Scientist: The target is a type II toxin-antitoxin system RelE/ParE family toxin from Sphaerotilus.

Target sequence: MHSIEFTREAAKALDKMPRNMRDLVMGKIEAVAGNPYAAHQNVTRLQGRPEFRLRVQDWRVIYRLLDDRVVMLVIKIGGRGQVYE

Starting minibinder: DDAYEDLKSRLADKGIAEAVKEAESLGKLDFDTLFALSFNRTFAYYRENGISEEEAREKADLYTAEYVNDFLEDYAENQ

Backbone model:
Amino acid sequence: MHSIEFTREAAKALDKMPRNMRDLVMGKIEAVAGNPYAAHQNVTRLQGRPEFRLRVQDWRVIYRLLDDRVVMLVIKIGGRGQVYE
Amino acid sequence: DDAYEDLKSRLADKGIAEAVKEAESLGKLDFDTLFALSFNRTFAYYRENGISEEEAREKADLYTAEYVNDFLEDYAENQ
Repeated sequence: MHSIEFTREAAKALDKMPRNMRDLVMGKIEAVAGNPYAAHQNVTRLQGRPEFRLRVQDWRVIYRLLDDRVVMLVIKIGGRGQVYE
Repeated sequence: DDAYEDLKSRLADKGIAEAVKEAESLGKLDFDTLFALSFNRTFAYYRENGISEEEAREKADLYTAEYVNDFLEDYAENQ
């Protein structure tokens, strides 16, 4: 099981979410962290990059696995079609 | 064609919408074209907001790659 860390940007995005969406997104993040190398239907590795994208309804979570520290680092959480913070 | 227009309206970030329109006019609606067009806008956004060149490039690279991948997956599903 990987521990979960958030960048400042990702933490701010979670704080701005409605509670029900934040709970749902957190639950999916925790499920990935519990078995990060298993196949997850809603997870895709970004082409040519070490990062992954997790889809939760209209939300997209970009994360990286830091194997040396056994950490799932959540880099960014954004809405579908949102490139900027 | 209707699916394409619907997708463009749902992804109404003005940066990606303009990139899609330009890629359309070139006949090259693909990852490399959309990435190239969208990266510059994203990079400029961060630079205008005081982010260093190195960080702006790193952020724009990652966030543009995720965004274009997500867009093209949605587009393919709506064909």

All structures and effects on binding here are computed, not measured.

The first round combines R10E in the binder's first helix with Y63N/E77V in its third. How does it fare?

Colleague: It comes out far behind the starting design in the prediction, with no reliable bound structure. Binder Tyr63 had hydrogen-bonded to target Glu9 and rested against Ile62 and Lys76. Losing that ring may outweigh any relief from removing binder Arg10 near the target's like-charged Arg80, but the three changes can't be separated.

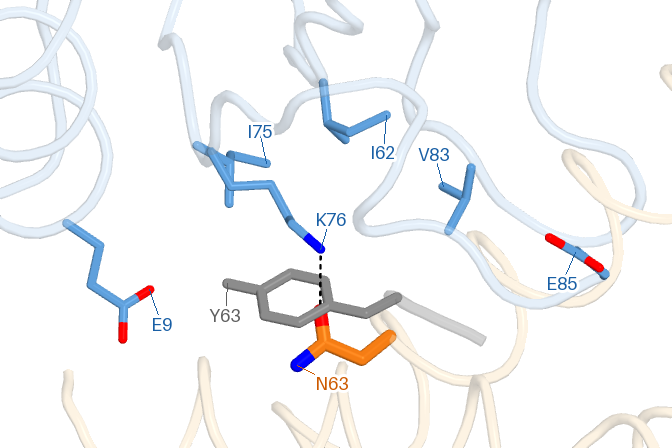
Y63N near target Glu9, Ile62 and Lys76, with the old side chain gray, the new one orange and target residues blue. Each close-up shows one of several predicted models, with close polar atoms joined by dashes; some don't hold up in repeat predictions, and the text doesn't count them.

Scientist: What about N69Q, in the third helix?

Colleague: That comes out ahead and becomes the reference, the design that further changes build on and are compared with. Binder Asn69 only grazed target Leu46 and Gln47. Gln69 lies against Leu46 and hydrogen-bonds to the backbone of target Arg45 and Gln47, so one extra methylene seems to bring the amide within reach.

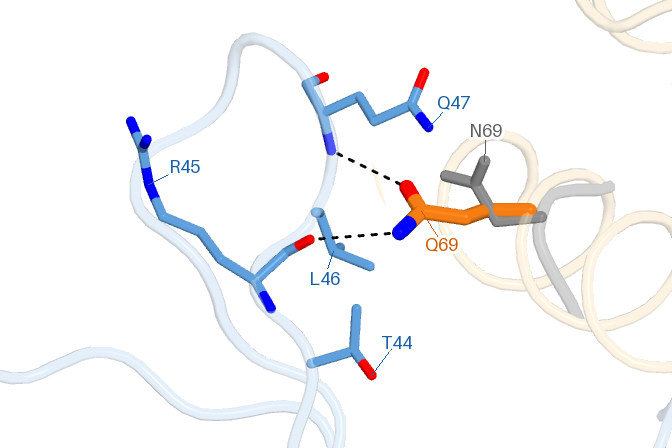
N69Q beside target Arg45, Leu46 and Gln47.

Scientist: And L62W, earlier in that helix?

Colleague: The prediction puts it far behind. Binder Leu62 nestles among target residues including Glu51, Ile62 and Ile75. With tryptophan the binder can't be placed with confidence, suggesting the double ring is too bulky for that spot.

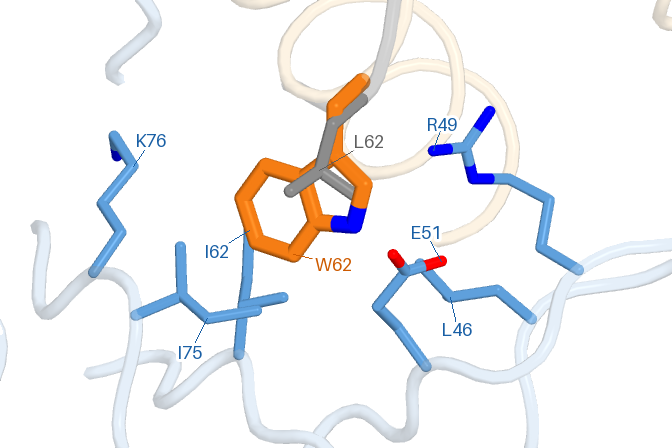
L62W overlaid on the earlier pose, near target Glu51, Ile62 and Ile75.

Scientist: How does A3E/D13N/D74E do, spanning the first and third helices?

Colleague: It comes out ahead, and all three changes enter the reference. Binder Asp74 had salt bridges to target Arg55, Arg60 and Arg80; the longer Glu74 pairs only with Arg80 and lies along it. Target Arg49 trades contact with binder Leu62 for Ala65. Binder positions 3 and 13 make no lasting contact before or after, so the gain has no clear explanation.

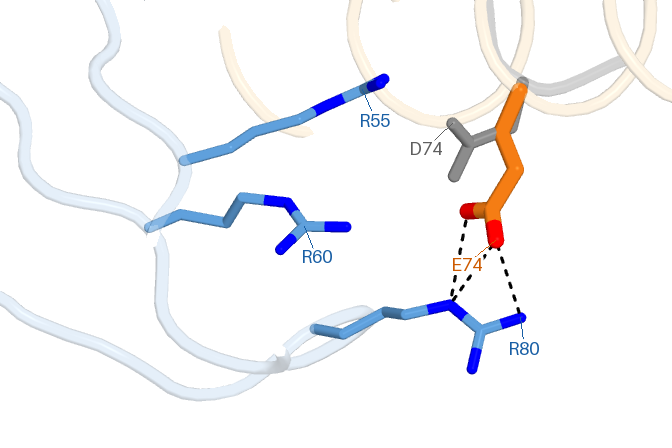
D74E with target Arg55, Arg60 and Arg80.

Scientist: What does D70I do in the third helix?

Colleague: It falls far behind, leaving the binding mode uncertain. Binder Asp70 forms salt bridges with target Arg53, Arg55 and Arg60. Isoleucine presumably leaves that positive cluster without its central counter-charge.

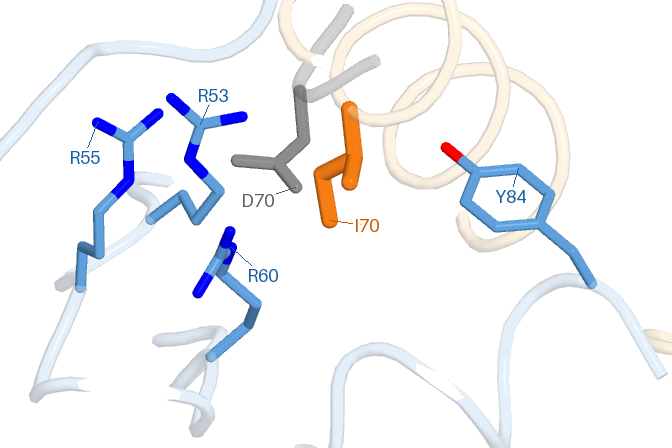
D70I facing target Arg53, Arg55 and Arg60.

Scientist: And E66W, one helical turn earlier?

Colleague: Far behind in the prediction. Binder Glu66 sits against target Leu46, Arg53 and Ile62. Tryptophan keeps those neighbors and adds Arg60, Lys76 and Gly78, but binder Tyr63 stops packing against target Glu9 and Ile62, and binder Thr42 loses target Val83. The large ring appears to gain contacts at the expense of the surrounding fit.

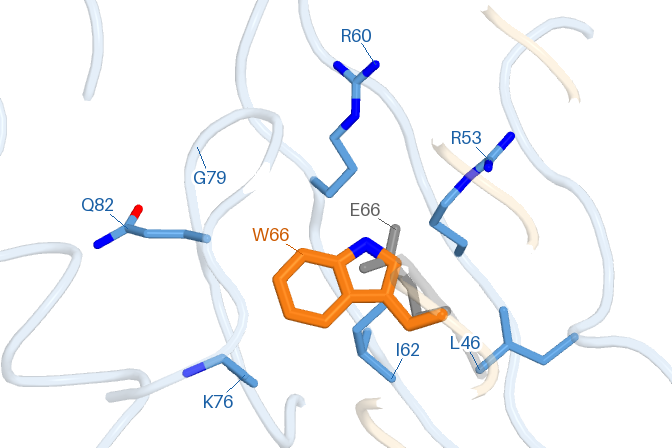
E66W among target Leu46, Arg53, Arg60, Ile62 and Lys76.

Scientist: Suppose it comes with a first-helix change, as D2E/E66W?

Colleague: The pair also lands far behind. Binder position 2 has no stable contact with either side chain, and Tyr63 and Thr42 lose the same packing as before, which again points to the tryptophan.

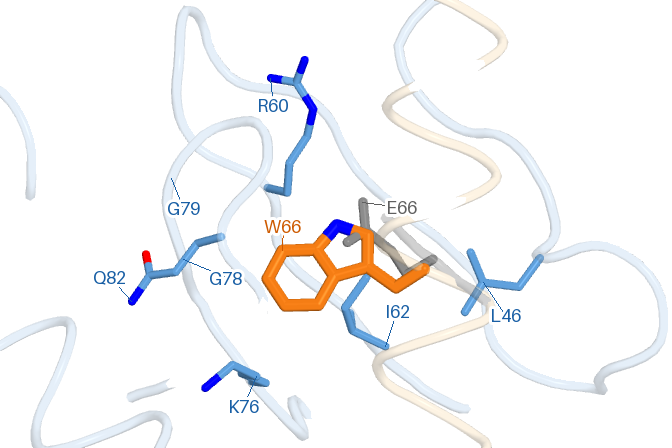
E66W near target Arg60, Ile62, Lys76 and Gly78.

Scientist: What happens with I16A/Y46L/E73T, one change in each helix?

Colleague: It trails the reference by a wide margin, with no dependable model of the complex. Binder Glu73 had salt bridges to target Arg53 and Arg55, and binder Tyr46 touched target Tyr84. Either loss could matter, and shrinking Ile16 might loosen the binder's own fold.

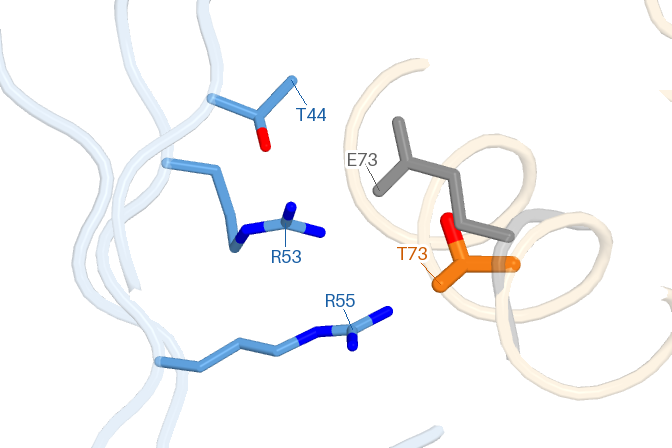
E73T overlaid on the earlier pose, near target Thr44, Arg53 and Arg55.

Scientist: And L11E/N40D, in the first and second helices?

Colleague: This round comes out ahead, and both changes join the reference. Neither position holds a steady target contact in the previous reference or this one. Elsewhere, binder Ser9 gains a hydrogen bond to the backbone of target Glu85, while binder Ala12 and Asn13 meet target Tyr84 and Gln82, respectively. The benefit may be indirect, with the first helix settling against the target's tail, and neither change can take sole credit.

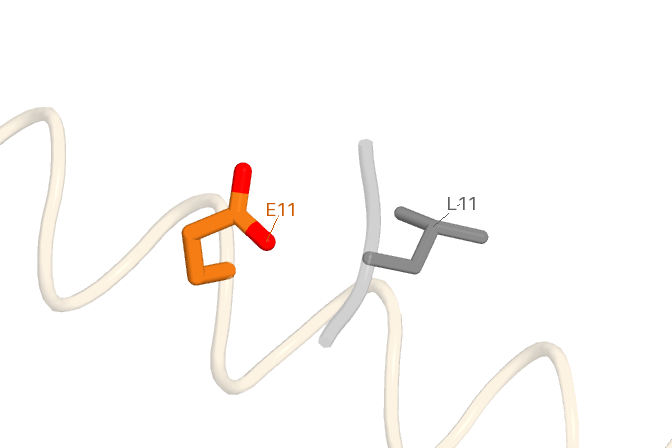
L11E with the old binder overlaid on the new pose and no target residue close enough to draw.

Scientist: How about L62K in the third helix?

Colleague: That drops far behind and yields no trustworthy pose. Lysine might seem a partner for target Glu51, but binder Leu62 also covers target Ile62 and Ile75. Burying a charge against those nonpolar side chains is probably costly.

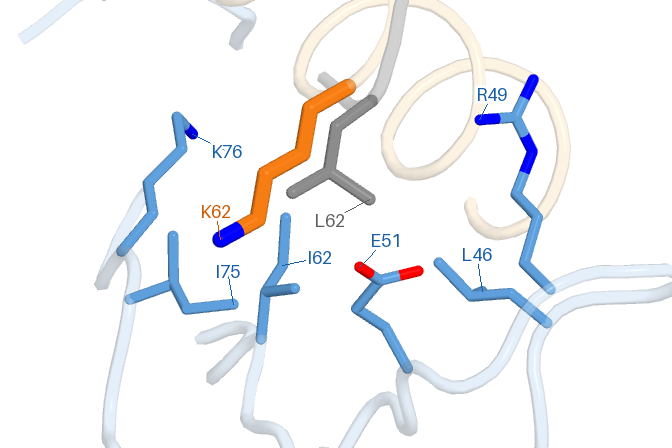
L62K overlaid on the earlier pose, beside target Glu51, Ile62 and Ile75.

Scientist: What of Q69Y/D70Q/E74Y, all in that helix?

Colleague: It comes out far behind, and its placement is unresolved. Gone are the binder's Gln69 amide, which bonded to the target backbone, and the charges of Asp70 and Glu74, which paired with target arginines. Neutral polar groups seem poor substitutes, though each change's share is unknown.

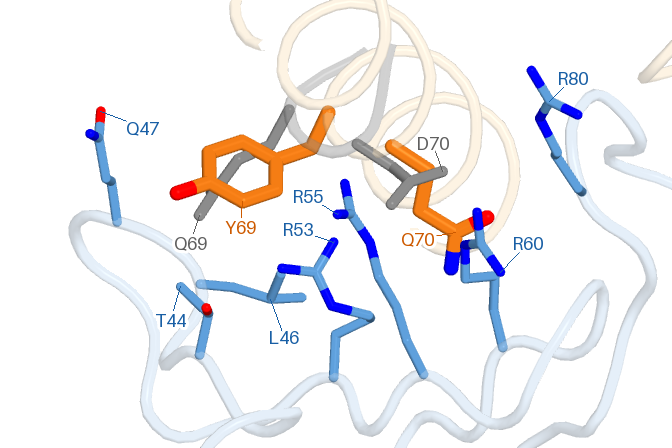
Q69Y/D70Q overlaid on the earlier pose, near target Gln47, Arg53, Arg55 and Arg60.

Scientist: And Y45F/Q69G/D70Y, across the second and third helices?

Colleague: The prediction leaves it far behind, in a shifted pose. Binder Phe45 still touches target Tyr84, but Gly69 loses the glutamine's hydrogen bonds. Binder Tyr70 lies against the target's arginine cluster without salt bridges, and the first helix loses hydrogen bonds to the tail. Covering the arginines apparently can't replace balancing their charge.

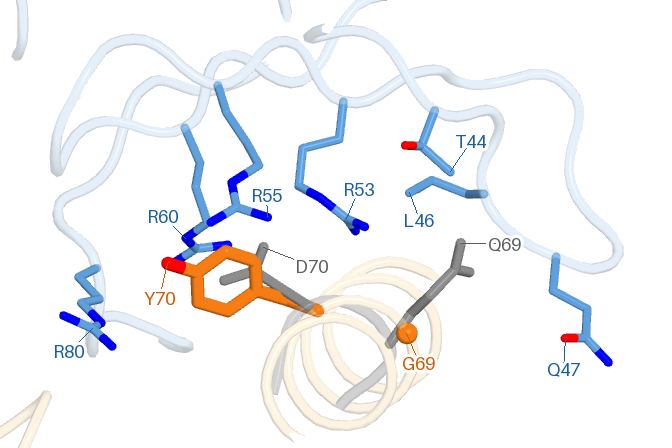
Q69G/D70Y with target Gln47, Arg53, Arg55, Arg60 and Arg80.

Scientist: Where does I16F/E66D land, in the first and third helices?

Colleague: Far behind. Binder Asp66 gains salt bridges to target Arg53 and Lys76 but gives up Leu46. Binder Ile16, which by now rests on target Val83 and Tyr84, becomes a phenylalanine that only brushes Val83, and binder Ser9 and Asn13 lose tail contacts. The new ion pairs don't seem to repay the lost fit.

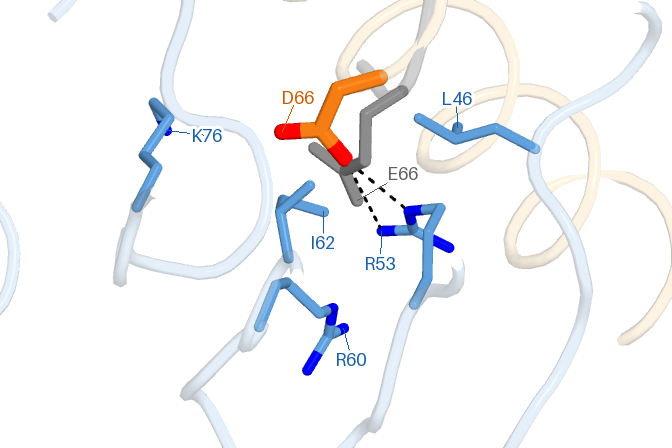
E66D among target Leu46, Arg53, Ile62 and Lys76.

Scientist: What does L62Y/E66G do, on adjacent turns of the third helix?

Colleague: It ends up a long way behind, and the binder shifts. Its Tyr62 meets target Leu46, Arg49 and Tyr84 instead of the two isoleucines, while its Gly66 makes hardly any contact. Several first-helix contacts with the tail vanish too. Tyrosine may be too large, and glycine both removes packing and tends to weaken helices.

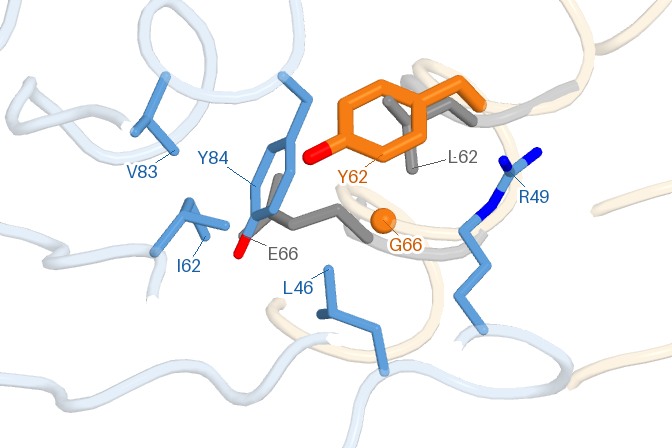
L62Y/E66G near target Leu46, Arg49, Ile62 and Tyr84, with the old binder overlaid on the new pose.

Scientist: And R41V, in the second helix?

Colleague: It comes out behind, though less severely. Binder Arg41 hydrogen-bonds through its backbone to target Tyr84; valine keeps no steady contact. Binder Asn13 and Thr42 also lose hydrogen bonds to Tyr84, although binder Tyr46 now touches it. Valine, branched close to the backbone, may disturb the helix geometry holding the tail.

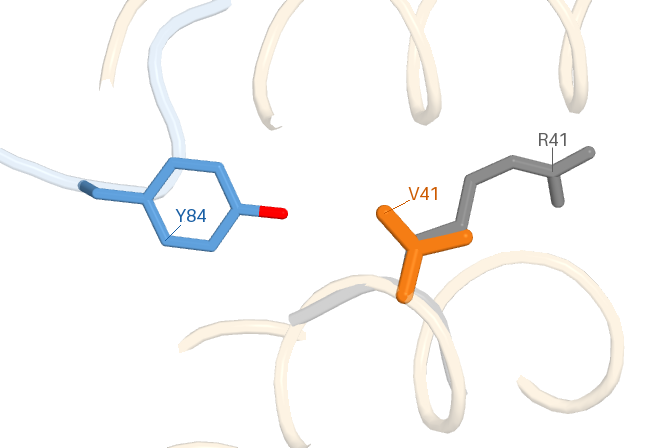
R41V beside target Tyr84.

Scientist: How does Y63D/E66D fare in the third helix?

Colleague: It falls far behind in the prediction. Both aspartates form salt bridges with target Lys76, and binder Asp66 also pairs with target Arg53. But the tyrosine's packing and hydrogen bond to target Glu9 disappear, the pose moves, and tail contacts are lost. An acid near Glu9 may also be repelled.

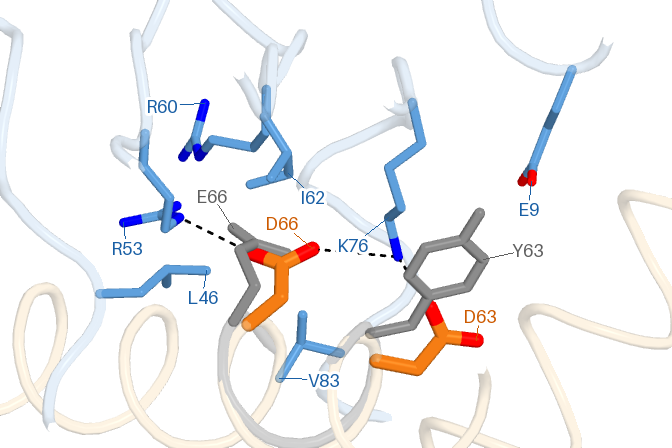
Y63D/E66D near target Glu9, Arg53, Ile62 and Lys76.

Scientist: And Y63P on its own?

Colleague: That comes out far behind, with no convincing bound arrangement. Proline removes the ring lying against target Glu9 and Lys76, along with its hydrogen bond, and probably distorts the binder's third helix too.

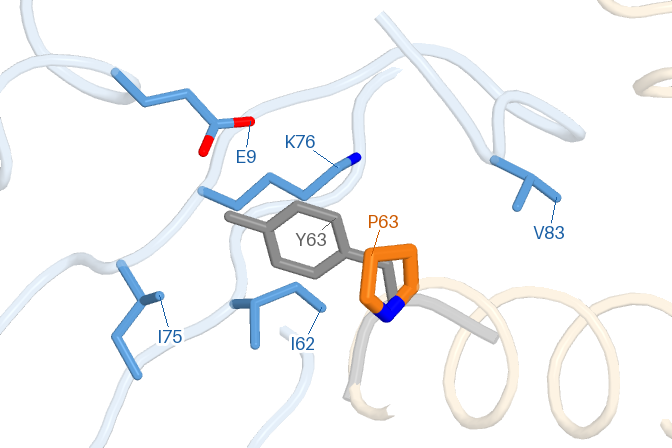
Y63P with target Glu9, Ile62 and Lys76.

Scientist: Which design stands best overall?

Colleague: The reference carrying A3E/L11E/D13N/N40D/N69Q/D74E. It comes out far ahead of the start, with a confidently predicted interface.

Final sequence: DDEYEDLKSREANKGIAEAVKEAESLGKLDFDTLFALSFDRTFAYYRENGISEEEAREKADLYTAEYVQDFLEEYAENQ

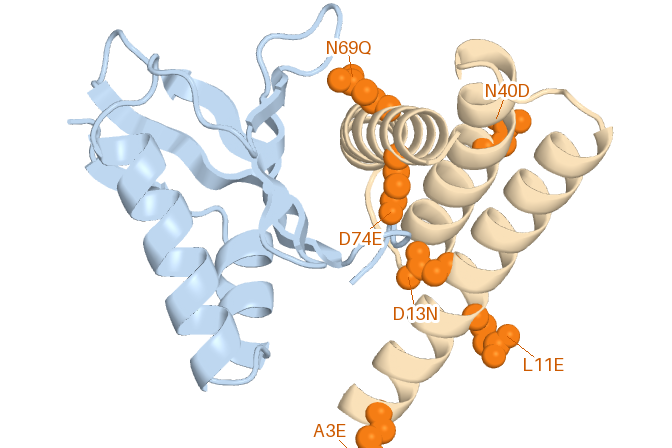
The whole final complex, with the target pale blue, the binder pale orange and side chains that differ from the start as orange spheres.

Scientist: So what does this target want from a binder?

Colleague: The predictions favor an acidic third helix facing the target's arginines: binder Asp70 at Arg53, Arg55 and Arg60, supported by binder Asp61, Glu73, Glu74 and Glu77. Shape matters alongside charge. They favor leucine at binder position 62 for the target's isoleucines, tyrosine at 63 for its Glu9 and Lys76, glutamate's length at 66, and glutamine at 69 to reach its backbone. The target's tail, especially Val83 and Tyr84, is held by packing from binder Ala12, Ile16 and Tyr45 and hydrogen bonds from binder Ser9, Asn13, Arg41 and Thr42.

In the binder, the predictions disfavor bulk or positive charge at 62, losing the ring at 63, tryptophan at 66, neutral residues at 70 and valine at 41. Shortening 66 also fares poorly, though it appears only alongside other changes. Extra contacts or salt bridges bring no predicted gain when they come with a looser hold on the tail.